# Mutating a nanobody against dynein light chain

The surface this nanobody covers on dynein light chain, a protein here from a leotiomyceta fungus, consists mainly of a glutamate-rich helix and the loop and strand that precede it. All structures and binding changes described below come from computation, and none has been measured.

Target sequence: MASEKSDTHKQEAQIKSADMSEEMQQEAIEVATMAMEQFTIEKDIAQYIKKEFDSRKGATWHCIVGRNFGSFVTHETKHFIYFYLGHCAILLFKTQ

Starting nanobody: EVQLVESGGGLVQAGGSLRLSCVASGIILEREVMAWYRQPPGNERDWVATIIRQYTLLADSVKGRFTVSRDNAKNTLYLQMNSLEPEDTATYYCWDRLKKIWGQGTLVTVSS

Predicted complex (target, then binder):
């Protein structure tokens, strides 16, 4: 069973629920990764993601970051994703 | 000058394996958002896989069969393709999402 040494800490992002194009899902994971590199406090991570998506995609996005939470939201069609990066749960969705 | 050069394509029988490489110059792959795309004959480019830092994401059509990885010391991106099917026949490209740079592509042909 061969694997490359430089890849020993690779992990797959866990998309738990999505109503979102594959391209936008990639972008969500990109932006969340950048946020987690810059911030450790969950509200700062959420703020970064929300602001970046507002800037790139237009208002209005909402983002919640935590470990264990329930949620139920109304969202614009094709603009909802709930995913994990490591142990960090991220809910990202657009309204109007 | 930034360049991405793919290699490792070829003719393979269904059920076989190939490993594609994308050697980068002018950038540090570890700091980029890198992806593999493929273009089947007569079709548009389809997303295959993305790697950013330690995280990977794979298209549903290749999950369980393909693996994306990066060797930081060699500044090289890999796509390990197992259990190949004729539908995987395509030209495969590496893509730097942040810099918006494509490689030249490497052809993979899967015969039945």
């Amino acid at each position: 069973m061969a694997s490359e040494k430089s890849d020993t800490h690779k992990q797959e992002a866990q998309i738990k629920s999505a109503d979102m194009s594959e391209e936008m899902q990639q972008e969500a994971i990109e932006v969340a990764t950048m946020a987690m590199e810059q911030f450790t406090i969950e509200k700062d991570i959420a703020q970064y993601i929300k602001k970046e998506f507002d800037s790139r995609k237009g208002a209005t996005w909402h983002c919640i970051v935590g470990r264990n939470f329930g949620s139920f939201v109304t969202h614009e069609t094709k603009h909802f994703i709930y995913f994990y990066l490591g142990h960090c749960a991220i809910l990202l969705f657009k309204t109007q | 000058e930034v360049q991405l050069v793919e290699s490792g394509g070829g003719l393979v029988q269904a059920g076989g394996s190939l490993r594609l490489s994308c050697v980068a110059s002018g950038i540090i792959l570890e700091r980029e958002v890198m992806a593999w795309y493929r273009q089947p004959p007569g079709n548009e480019r389809d997303w295959v896989a993305t790697i950013i830092r330690q995280y990977t994401l794979l298209a549903d059509s290749v999950k369980g069969r393909f693996t994306v990885s990066r060797d930081n010391a060699k500044n090289t991106l890999y796509l390990q393709m197992n259990s190949l099917e004729p539908e995987d026949t395509a030209t495969y490209y590496c893509w730097d999402r942040l810099k918006k740079i494509w490689g030249q592509g490497t052809l993979v042909t899967v015969s039945s």

Residues are numbered sequentially along each chain, without an antibody numbering scheme. Mutations are always in the nanobody, and each mutant is built on the best design so far and compared with it.

1. R97, in CDR3, forms salt bridges with the target's E23, E27 and E30. What does R97H do? Computed binding goes down. Histidine only grazes E23 and E30, and the nanobody's Y37 loses its hydrogen bond to E23. A shorter, mostly neutral side chain probably cannot serve this acidic patch.

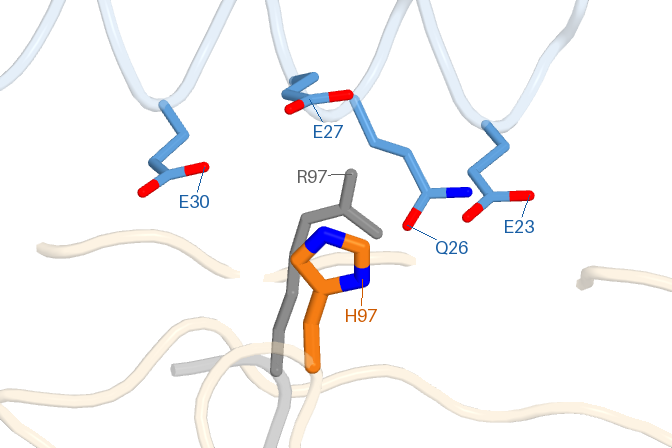
R97H near the target's E23, Q26, E27 and E30, with the old side chain gray, the new one orange and target residues blue. Throughout, dashed lines are the polar contacts of just the one model drawn; only those that persist from model to model count as bonds in the text.

2. In CDR2, I51 has no lasting target contact, while R53 lies against the target's T33 and forms a salt bridge with E37. How does I51V/R53K fare? The pair lowers computed binding. V51 still makes no lasting contact and lysine keeps the arginine's partners, so the contacts do not explain the loss, and neither mutation can be singled out.

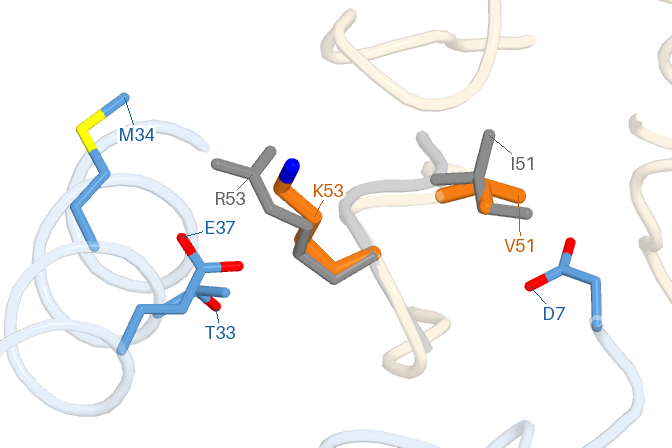
I51V/R53K, with the target's D7, T33, M34 and E37.

3. I52, also in CDR2, rests on the target's E30 and T33. What follows from I52T? Computed binding goes down sharply, and the nanobody can no longer be placed reliably on the target. Threonine is smaller and more polar, so it probably gives up nonpolar packing against the helix.

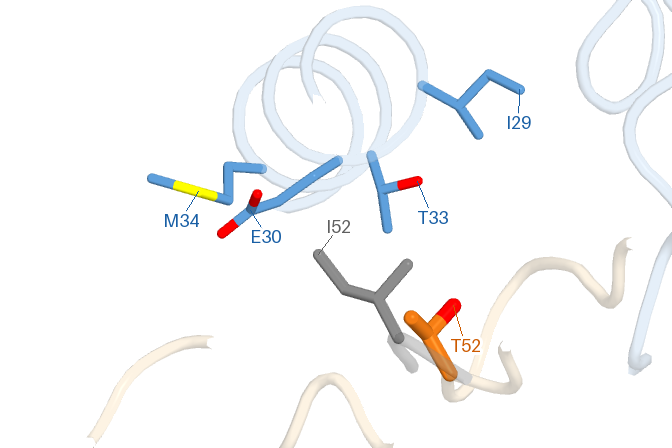
I52T, with the target's I29, E30, T33 and M34.

4. T50 in CDR2 hydrogen-bonds to the target's Q26, and L98 in CDR3 just brushes its E30 and M34. What is the effect of T50N/L98K? Computed binding drops. K98 gains a salt bridge with E30, and the nanobody's L58 meets the target's E12. However, N50 touches Q26 without a hydrogen bond, and the nanobody's W47 and Y37 lose theirs to Q26 and E23. These losses may outweigh the new charge pair, though the two mutations cannot be separated.

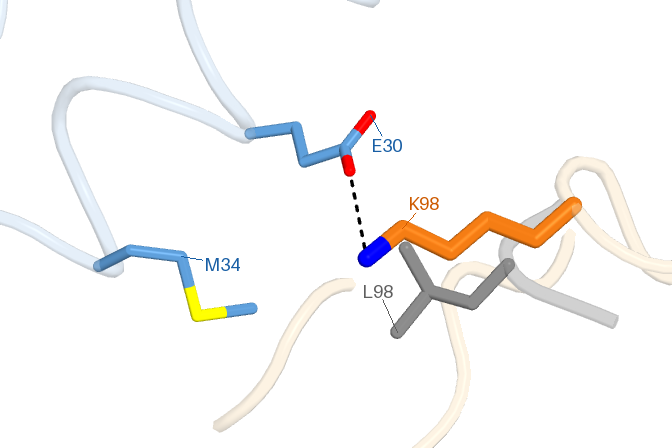
L98K, with the target's E30 and M34.

5. T56 in CDR2 touches the target's K10 and makes backbone-to-backbone hydrogen bonds with Q11 and A13. What happens with T56L? Computed binding stays about level, and the starting design is kept. Leucine makes the same contacts, plausibly because backbone pairing has no need of the threonine hydroxyl.

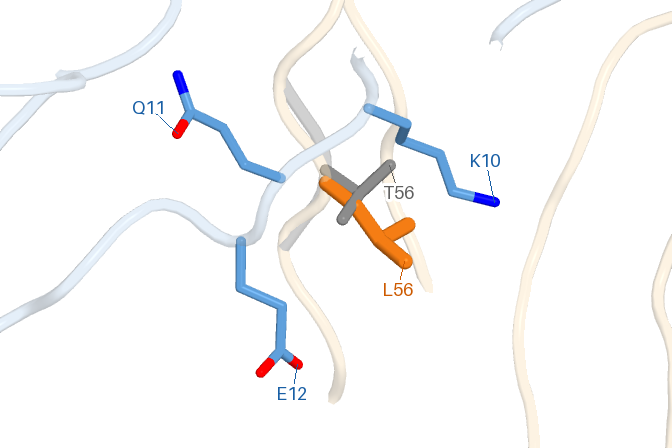
T56L, with the target's K10, Q11 and E12.

6. How does R97E affect a design whose R97 pairs with the target's E23, E27 and E30? It sends computed binding down. The salt bridges vanish, and E97 sits near the like charge of E30, which probably repels it. The nanobody's D60 gains a backbone hydrogen bond to the target's E22, but its Y37 lets go of E23.

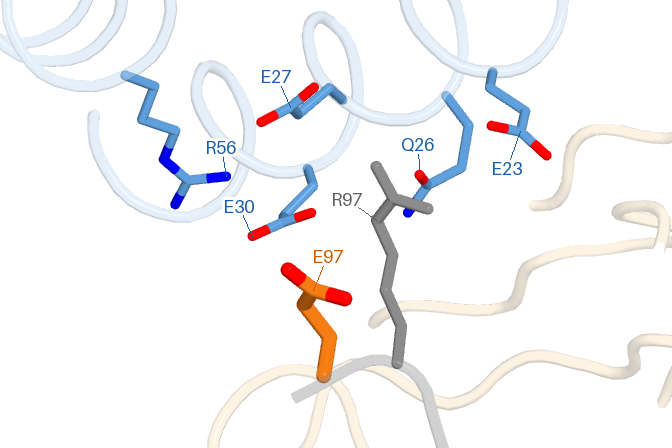
R97E, with the target's E23, Q26, E27, E30 and R56.

7. L57 in CDR2 sits against the target's I15 and Q26. What comes of L57Q? Computed binding falls. Glutamine touches the target's I29 instead, and the nanobody's Y37 and R97 both lose their links to E23. A polar amide probably suits the spot between I15 and I29 poorly and may shift the whole nanobody.

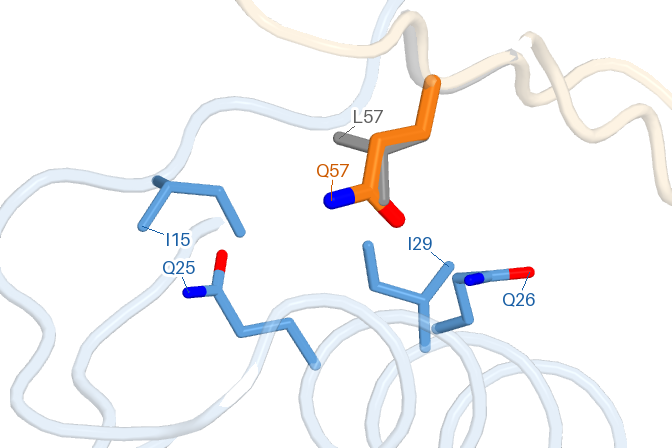
L57Q, with the target's I15, Q25, Q26 and I29.

8. What does L57K do to the same leucine's place against the target's I15 and Q26? Computed binding goes down steeply, and no dependable bound structure emerges. Although the target is acidic nearby, this spot is largely nonpolar, and burying a charge there is likely to be costly.

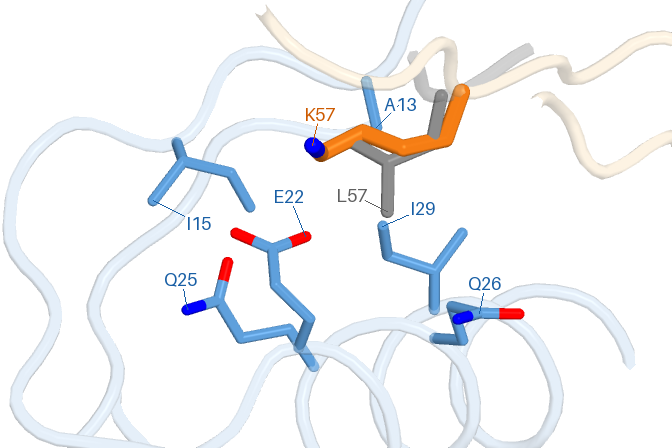
L57K, with the target's A13, I15, E22, Q25, Q26 and I29.

9. A35, by CDR1, hardly reaches the target's Q26, while T56 touches its K10 and pairs with the backbone of Q11 and A13. What is the result of A35L/T56I? Computed binding goes up, and this mutant becomes the best design so far. L35 packs against Q26, and I56 keeps the backbone pairing without touching K10. Elsewhere in the nanobody, Y37 switches from the target's E23 to E22, Q54 settles against Q11, W47 loses its hydrogen bond to Q26, and L57 leaves Q26. Leucine may fill space that alanine left empty, but neither mutation can be credited alone.

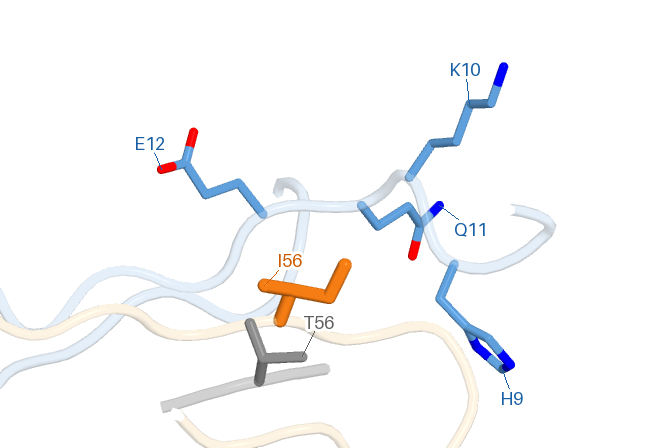
T56I, with the target's H9, K10, Q11 and E12.

10. With A35L/T56I in place, R97 still bridges to the target's E23, E27 and E30. How does R97T perform? The fall in computed binding is large, and the complex cannot be modelled with confidence. Like histidine and glutamate, threonine lacks the arginine's reach and reliable positive charge, which this patch appears to need.

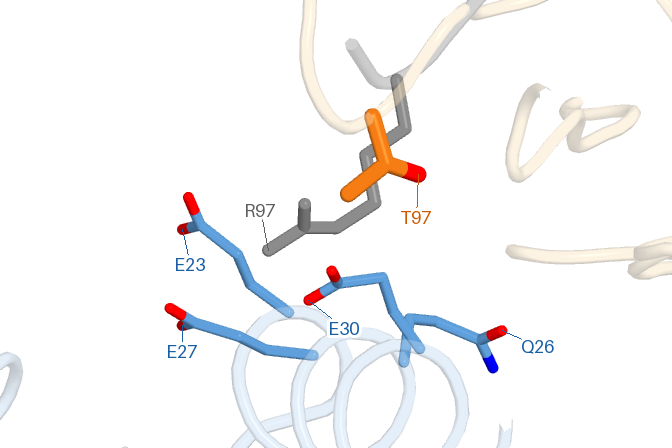
R97T, with the target's E23, Q26, E27 and E30.

11. R53 contacts the target's T33 and E37, and I56 pairs with the backbone of its Q11 and A13. What does R53L/I56F bring? Computed binding hardly moves, so the mutant is not carried forward. L53 keeps T33 but loses the E37 salt bridge. F56 retains the backbone pairing and spreads over the target's K10, Q11 and E12, while the nanobody's Q54 stops packing against Q11. A loss at one position may be cancelling a gain at the other.

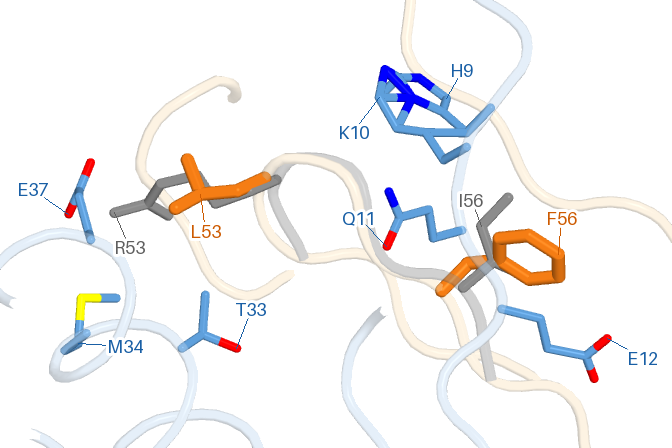
R53L/I56F, with the target's H9, K10, Q11, E12, T33, M34 and E37.

12. Y55 in CDR2 lies among the target's Q11, T33 and L85, and L57 now rests on its A13, I15 and I29. What about Y55F/L57V? Computed binding is essentially unchanged, and the best design so far stays. Both new residues keep their predecessors' partners. The tyrosine hydroxyl seems dispensable in this combination, but the result does not show what either mutation does alone.

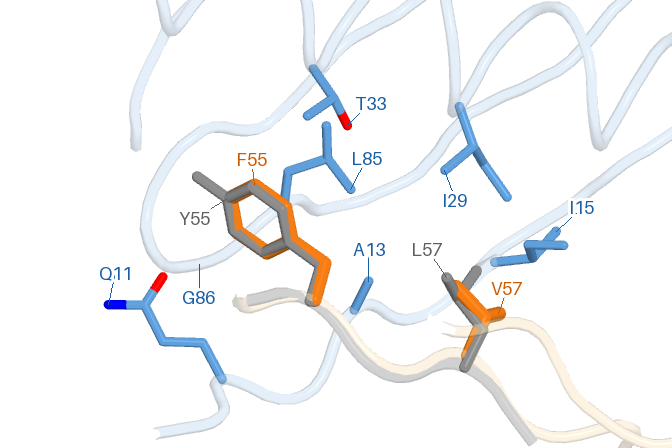
Y55F/L57V, with the target's Q11, A13, I15, I29, T33, L85 and G86.

13. I56 pairs with the target's backbone at Q11 and A13, and L98 now leans on its E30. Where does I56L/L98P lead? Down goes computed binding. L56 keeps the pairing and touches K10, and the nanobody's Y55 and R97 pick up the target's A13 and Q26, respectively, but P98 holds no steady contact. Since leucine at 56 was harmless in mutant 5, proline is the likelier cause, perhaps through losing E30 or constraining CDR3, though it is not tested alone.

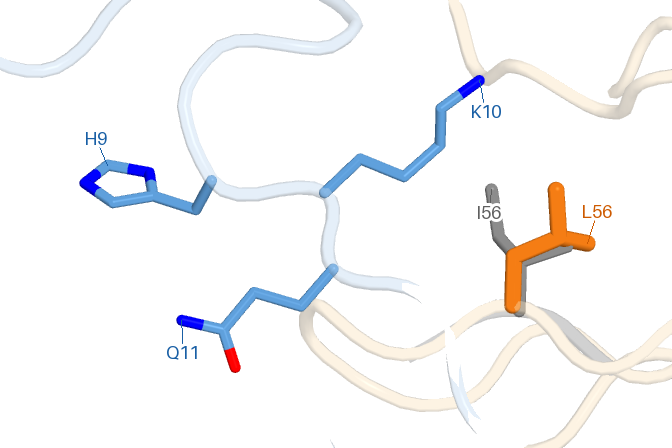
I56L, with the target's H9, K10 and Q11.

14. T50 still hydrogen-bonds to the target's Q26. What does T50Y do? Computed binding goes down by a wide margin. Tyrosine bonds to the backbone of Q26 and presses against Q26 and I29, but the nanobody's Y37 loses the target's E22 and its L57 loses I29. The large ring probably crowds its neighbors out of position.

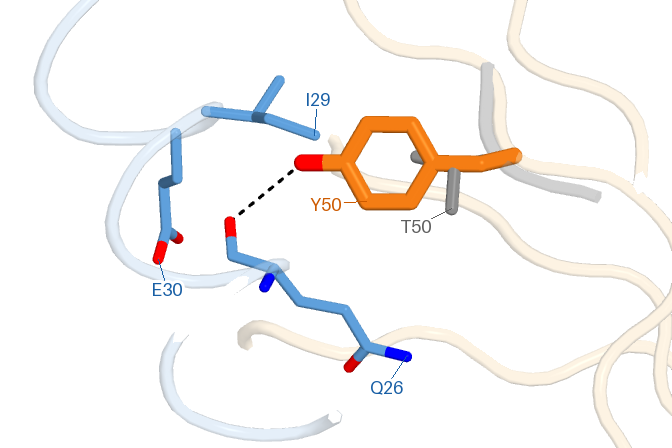
T50Y, with the target's Q26, I29 and E30.

15. I56 meets the target through backbone hydrogen bonds with Q11 and A13. How does I56F fare on its own? Computed binding goes up, making this the best design so far. F56 keeps those bonds and covers the target's K10, Q11 and E12, although the nanobody's Q54 no longer packs against Q11. The broad ring probably buries more of the loop. This also suggests that R53L offset the gain in mutant 11.

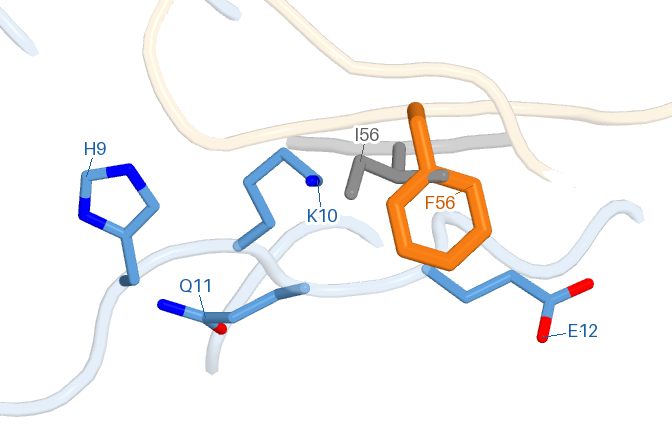
I56F, with the target's H9, K10, Q11 and E12.

16. Next to F56, L57 rests on the target's A13, I15 and I29. What is the outcome of L57V? Computed binding drops a long way. Valine touches Q26 and I29 but loses A13 and I15. The nanobody's L35 leaves Q26, its Y37 returns from E22 to E23, and its D60 comes near the like charge of E22 while gaining a backbone hydrogen bond there. Valine was tolerated alongside F55 and I56 in mutant 12, so its shorter reach seems to matter in some surroundings and not others.

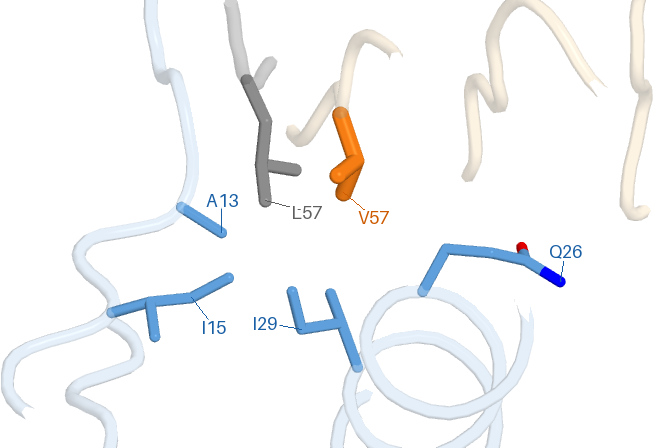
L57V, with the target's A13, I15, Q26 and I29.

The best design overall is mutant 15, which differs from the start by A35L/T56F. Its computed binding is far higher than that of the starting nanobody, and its interface is predicted with confidence.

Final nanobody: EVQLVESGGGLVQAGGSLRLSCVASGIILEREVMLWYRQPPGNERDWVATIIRQYFLLADSVKGRFTVSRDNAKNTLYLQMNSLEPEDTATYYCWDRLKKIWGQGTLVTVSS

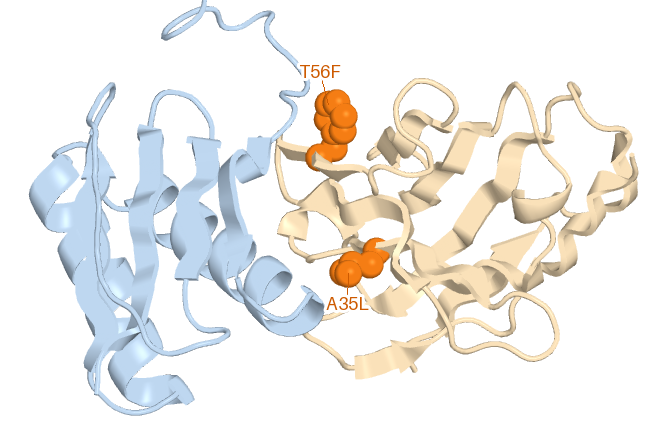
The whole final complex, with the target pale blue, the nanobody pale orange and the side chains that differ from the start as orange spheres.

For this target, the predictions favor an interface carried by CDR2 and by an arginine at nanobody position 97, facing the target's E23, E27 and E30. Within CDR2, they favor a small hydrogen-bonding threonine at 50 for the target's Q26, isoleucine at 52 against E30 and T33, and leucine at 57 against A13, I15 and I29. Position 56 pairs with the target's loop backbone and does best with phenylalanine lying over K10 to E12. Less direct evidence supports leucine at nanobody positions 35 and 98, arginine at 53 for the target's E37, and an aromatic ring at 55 near its L85.

The predictions argue against short or acidic residues at nanobody position 97, a small polar residue at 52, a bulky ring at 50, and probably proline at 98. At 57 they disfavor polar or charged side chains, and even valine is a risk when Y55 and F56 sit beside it.